The binder covers one face of a β-sheet, and an adjoining loop, on an SSI family serine proteinase inhibitor from Nonomuraea. This surface mixes exposed hydrophobic side chains with positively charged lysines and arginines.

Target sequence: MKGSAIKTMALAVLSGALVAGTALPATAELRPRGTLKISIKTDGGTKTVRLACDPDGGTHPKPKVACDLLRKVKGKPARLRKDDVICTKEYMPHKVRVAGTWRGRKIFFMGTFDNACLMKAAGGALYSF

Starting binder, a helical minibinder of 83 residues: NLKQFLLSLSNENSEDARDFVSYLYDYYEDDEFDAEDFKKEIEEYLKKYKEWSDDPEEVEKAERVAMEYLKLFEEEKKEKKNQ

Here is the predicted structure of the unmutated complex.
Amino acid sequence: MKGSAIKTMALAVLSGALVAGTALPATAELRPRGTLKISIKTDGGTKTVRLACDPDGGTHPKPKVACDLLRKVKGKPARLRKDDVICTKEYMPHKVRVAGTWRGRKIFFMGTFDNACLMKAAGGALYSF
Amino acid sequence: NLKQFLLSLSNENSEDARDFVSYLYDYYEDDEFDAEDFKKEIEEYLKKYKEWSDDPEEVEKAERVAMEYLKLFEEEKKEKKNQ
Repeated sequence: MKGSAIKTMALAVLSGALVAGTALPATAELRPRGTLKISIKTDGGTKTVRLACDPDGGTHPKPKVACDLLRKVKGKPARLRKDDVICTKEYMPHKVRVAGTWRGRKIFFMGTFDNACLMKAAGGALYSF
Repeated sequence: NLKQFLLSLSNENSEDARDFVSYLYDYYEDDEFDAEDFKKEIEEYLKKYKEWSDDPEEVEKAERVAMEYLKLFEEEKKEKKNQ
């Protein structure tokens, strides 16, 4: 007699859906080594994108460039180097939030920049959306 | 203990607070853990959350939880030094 102990580990299935008579694109890919949610909050509302790295993708408009920046700093936005850019003193705050995982480690960053120029000087293409 | 307290917070807070608590838990388990930096992370999160949130009730909840967390952390730190 075999007793069943049902402790089912959920397996992540990376597969595409197939429909009879049509071919849908395969959506199964290797799990990215970095996955981040990036939000920018302004008076006009909040914009959010998802960034995947290795392989690079997600809804971010320039995932390769954004991931290249993060690879230089082990996925930590606070360690991005500031560009030497002269910005206006216009006060239009841009609040940034980055959260997710990078190569098995949790990432969390929040920053407030006095305007878009300062935000882009701090994060480059990472915050260009 | 502190670990159990961290895990319980994920059920009572906003998505933003749960993401931060998840980060704190990972940081607490890190081999390079630094108690002074950990306390600073909580204090900085609270300041930034006050700027981020438009909901004063959520800000008050987060502040109360962070203060309780810091209190428990300091108590565990004192117990370890006395052993």

All structures and all gains or losses in binding come from computation, and none has been checked by experiment.

Binder helix 2 runs past target K37, R97 and F108 to the loop bearing R105 and K106. Helix 3 meets target M110, T112 and the sheet around K41 and K95. Every replacement is in the binder, and each step is compared with the working design, the best so far.

Step 1 makes K48Q and W52Y in helix 3, and predicted affinity is about unchanged. Q48 still rests on target M110 but lacks the lysine's hydrogen bond to its backbone. The smaller Y52 keeps target K41, K95, R97 and M110 while losing S39 and V96, and the binder shifts. The starting sequence remains the working design.

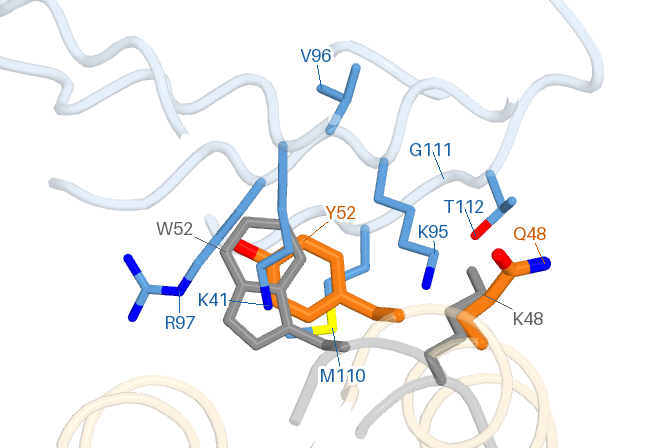
W52Y and K48Q near target K41, K95, R97 and M110, with old side chains gray, new ones orange and target residues blue. Each close-up shows one of several predicted models, with close polar atoms joined by dashes; some don't hold up in repeat predictions, and the text doesn't count them.

Step 2 combines E15D and F20V in helix 2, and the modelled interface deteriorates. E15 forms a salt bridge with target K37, and F20 lies against target F108. With both shortened, the binder cannot be placed reliably, perhaps because valine cannot replace the contact between aromatic rings.

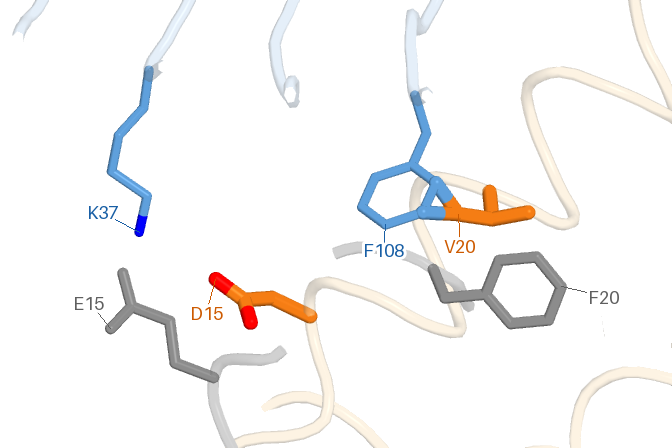
F20V and E15D with target F108 and K37.

Step 3 introduces D16N and Y49I, and predicted affinity rises sharply. In helix 2, N16 trades the salt bridge to target R97 for a hydrogen bond and also reaches target M110. In helix 3, I49 grazes M110, where the tyrosine has no steady contact. Binder D19 already pairs with R97, so a second acid may be unnecessary, although the two replacements cannot be judged separately. Both enter the working design.

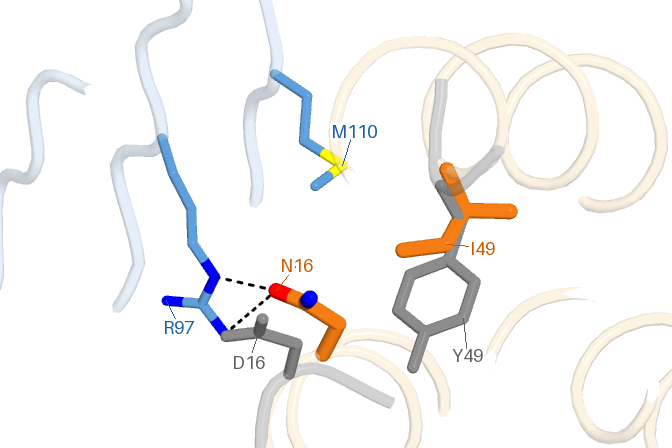
D16N and Y49I beside target R97 and M110.

Step 4 makes S10L, Y23F, D30N and K48Q, giving what is expected to be a stronger binder. F23, lacking the tyrosine hydroxyl, adds target I107 to its contacts with K106 and F108. Q48 extends from target M110 to G111 and hydrogen-bonds to T112, including its backbone, while binder E51 loses its own bond to T112. N30 touches target R105 without the former salt bridge, and L10 in helix 1 makes no lasting contact. The closer fit at 23 and 48 may explain the gain, and all four are carried forward.

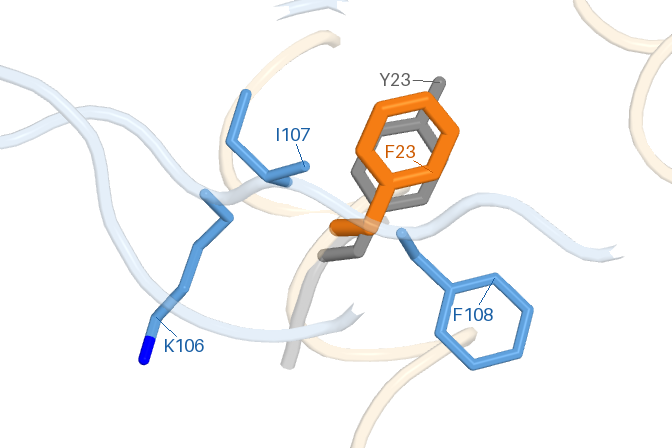
Y23F against target K106, I107 and F108.

Step 5 tries F23K and N30Y in helix 2. Predicted affinity falls steeply, and no dependable binding mode emerges. Lysine removes the ring lying across target K106, I107 and F108 and brings positive charge to an already positive loop. Tyrosine adds bulk beside target R105, which could also interfere.

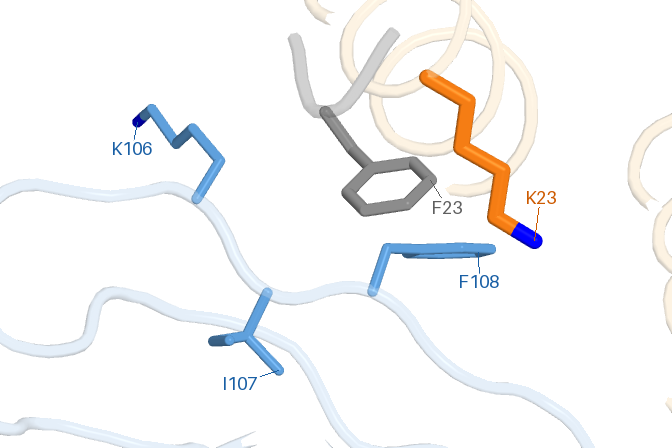
F23K near target K106, I107 and F108, with the variant laid onto the earlier design's pose.

In step 6, F20L, Y27Q, F33M and W52Y together are expected to hurt badly. Binder F20 and W52 both press against the target's sheet, whereas Y27 only skims the target and F33, in a loop, has no steady contact. Shrinking both sheet-facing rings may be why the binder's position becomes uncertain.

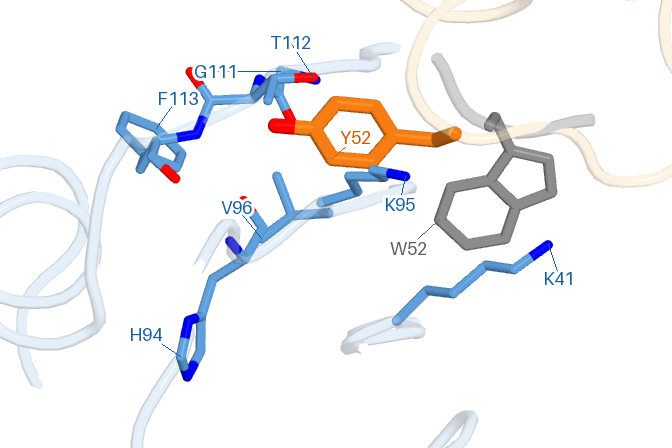
W52Y near target K41, K95 and V96, with the variant superimposed on the earlier design's pose.

Step 7 groups F20L, D26S, N30D and W52Y, and the variant is far inferior by the score. It too has no trustworthy placement. Besides reducing the same two rings, it removes D26, which grips the target's loop through a salt bridge to R105 and a hydrogen bond to the K106 backbone. An acid at 30 does not make up for the combined changes.

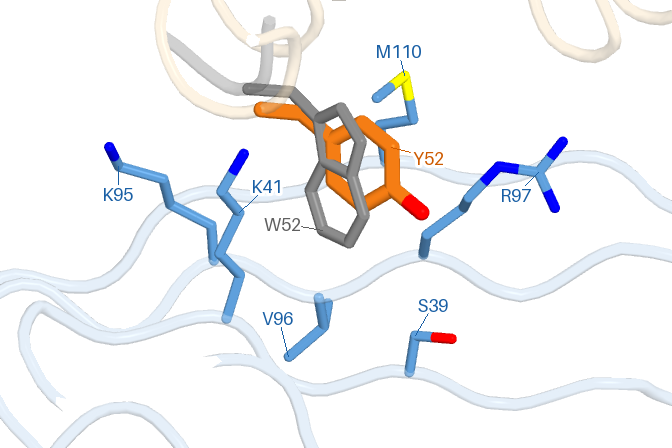
W52Y near target S39, K41, R97 and M110, with the variant overlaid on the earlier design's pose.

With Y27F and Q48S in step 8, the modelled interface deteriorates greatly. F27, like the tyrosine, only brushes the target. S48 touches target M110 and bonds to its backbone, but gives up G111 and the hydrogen bonds to T112. Serine is probably too short to span this stretch of strand.

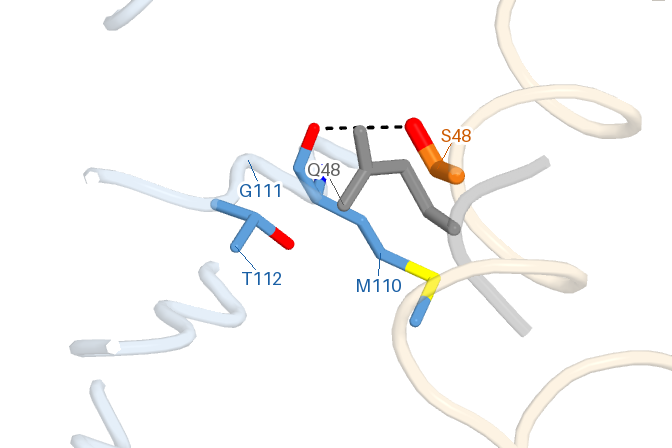
Q48S beside target M110, G111 and T112.

Step 9 exchanges acid lengths in helix 2 with E15D and D19E, leaving predicted affinity essentially level. D15 loses the salt bridge to target K37. E19 loses the one to target R97 but stays against A99 and F108. These exposed charge pairs seem to contribute little, and the working design is unchanged.

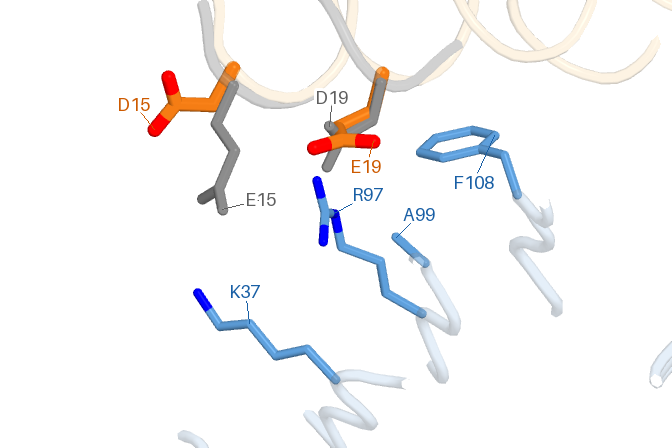
D19E and E15D with target K37, R97, A99 and F108.

Step 10 makes N16D and E75K, and a weaker binder is expected. D16 regains its salt bridge to target R97, while position 75 in helix 4 has no steady target contact in either form. This agrees with a preference for neutral asparagine at 16, though the added positive charge at 75 could also matter.

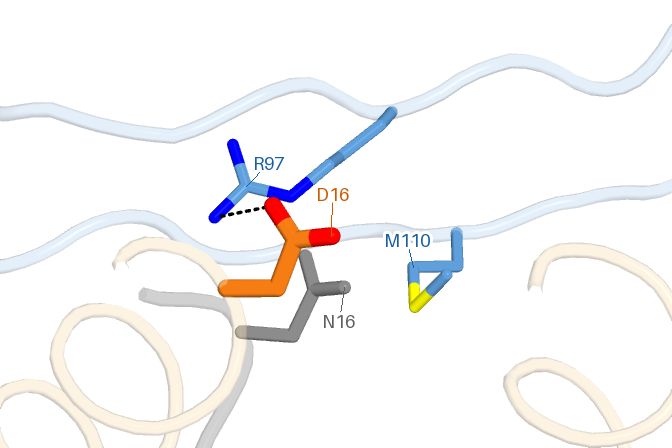
N16D beside target R97 and M110.

Step 11 brings E15M, D19L, F20R and N30Q into helix 2, and predicted affinity drops a long way. The acids facing target K37 and R97 are gone, and arginine replaces the ring against target F108. A more positive helix likely suits this basic surface poorly, and no reliable complex is obtained.

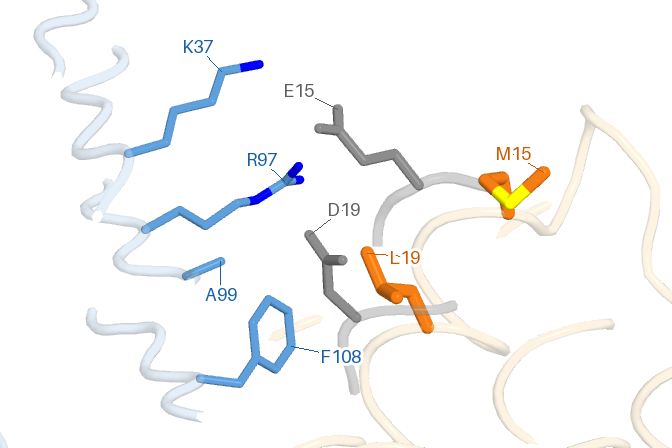
E15M and D19L with target K37, R97, A99 and F108.

Step 12, E15W with Q48Y, is expected to hurt severely. Large rings replace the salt bridge to target K37 and the amide bonded to target T112. The binder's placement is unresolved, so crowding at these polar sites is only a possible cause.

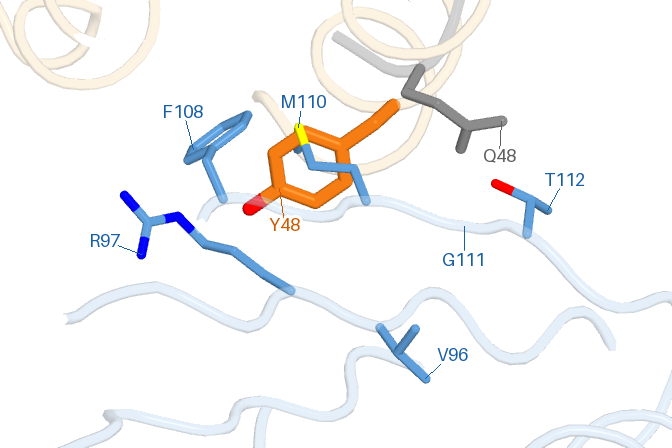
Q48Y near target M110, G111 and T112, with the variant laid onto the earlier design's pose.

Step 13 pairs Y27Q with D34T, and the modelled interface improves. Q27 in helix 2 lightly touches target R105 and K106, much as the tyrosine does, and loop residue 34 makes no steady contact before or after. Binder N16 gains packing against target R97, but the contacts offer little explanation. Both replacements join the working design.

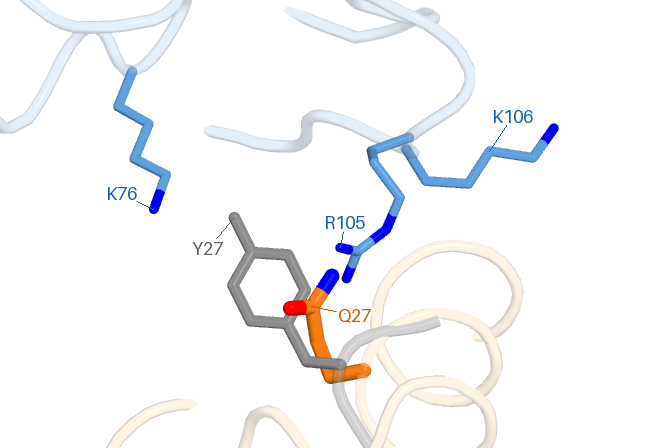
Y27Q near target K76, R105 and K106.

After S22E and W52Y in step 14, a much weaker binder is expected, with no dependable position on the target. S22 in helix 2 sits against target K106, where glutamate offers a complementary charge but needs more room. Tyrosine also shrinks the broad contact at 52, so either change could be responsible.

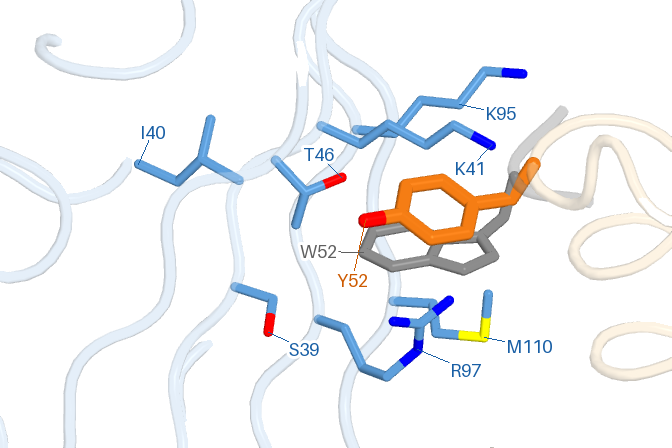
W52Y among target S39, K41, K95, R97 and M110.

Step 15 makes Y45K and W52Y in helix 3, and predicted affinity falls heavily. Y45 covers target F108 and M110, whereas K45 touches F108 and bonds to its backbone but leaves M110. Y52 keeps most of the tryptophan's partners, losing target S39. A new hydrogen bond apparently cannot repay the lost aromatic packing.

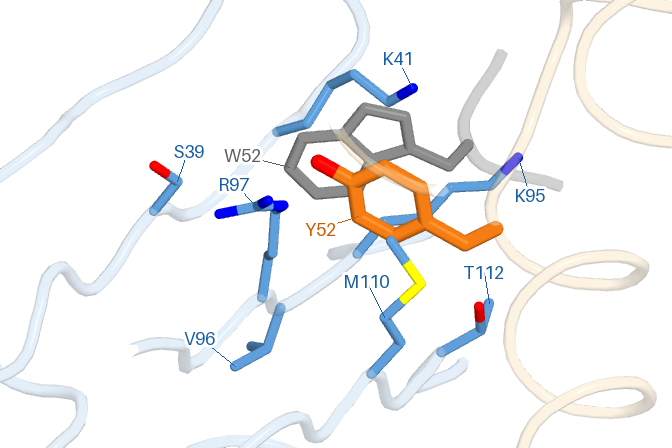
W52Y with target S39, K41, K95, V96, R97 and M110.

Step 16 combines N16D and F23V and is markedly inferior by the score, with the binding mode uncertain. Charge returns beside target R97, and valine is probably too small to cover target K106, I107 and F108 as phenylalanine does.

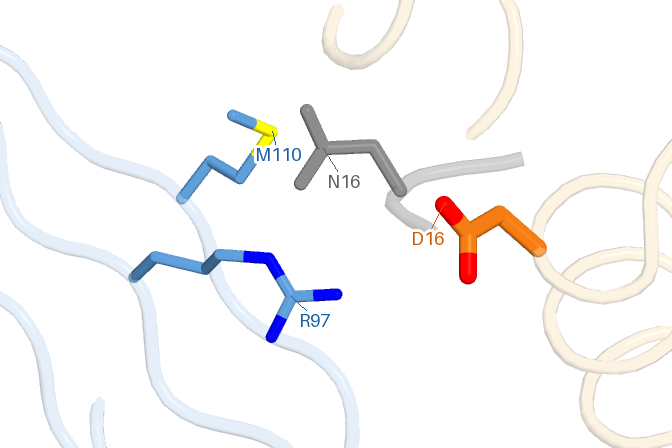
N16D near target R97 and M110, with the variant superimposed on the earlier design's pose.

In step 17, N30D, E32D, E51S and W52Y lower predicted affinity. D30 gains a salt bridge to target R105, while the shortened loop residue D32 loses one. S51 keeps the backbone bond to target K95 and adds a hydrogen bond to T112, but no longer packs against K95. Y52 loses target S39 and V96. With the charge pair merely relocated, reduced packing may account for the decline.

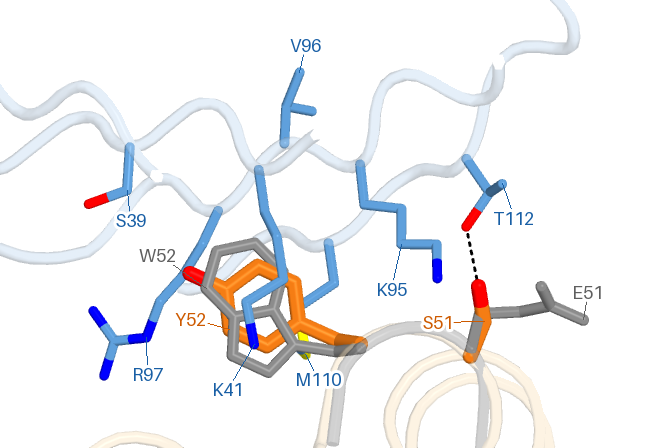
W52Y and E51S near target S39, K95, V96 and T112.

Step 18 makes N16D and W52F, and the modelled interface deteriorates sharply. D16 forms a salt bridge with target R97 as binder D19 loses its own. F52 touches only target K95 and T112, abandoning the tryptophan's contacts with S39, K41, V96, R97 and M110. That shrunken footprint is a likely contributor.

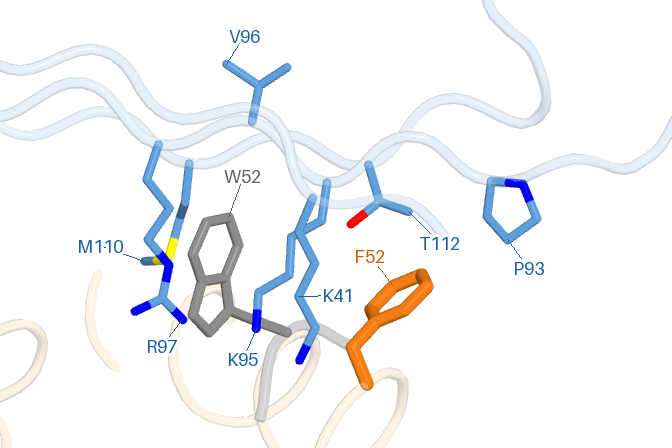
W52F among target K41, K95, V96, R97, M110 and T112.

The best design overall is that of step 13, carrying S10L, D16N, Y23F, Y27Q, D30N, D34T, K48Q and Y49I. It is expected to be a far stronger binder than the starting design, and its interface is modelled with confidence.

Final sequence: NLKQFLLSLLNENSENARDFVSFLYDQYENDEFTAEDFKKEIEEYLKQIKEWSDDPEEVEKAERVAMEYLKLFEEEKKEKKNQ

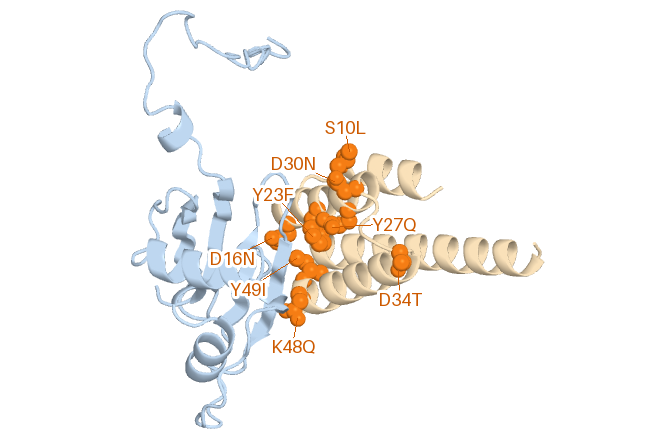
The whole final complex, with the target pale blue, the binder pale orange and side chains that differ from the start shown as orange spheres.

The predictions favor aromatic cover for this target's exposed sheet: binder F20, F23 and Y45 around target F108, and W52 spanning the strands from target S39 and K41 to M110. Tyrosine at 52 is tolerated in step 1 but is never part of an improvement. Neutral amides are favored at binder 16, beside target R97, and at 48, where glutamine reaches target T112. The best design also keeps a small residue at 22 and acids at 26 and 32 for target R105, while the salt bridges from 15 and 19 appear more dispensable.

Because every step changes several residues, these preferences remain inferences. The predictions argue against shrinking the central rings or replacing them with positive side chains, against very short or bulky residues at 48, and against adding a salt bridge at the expense of packing.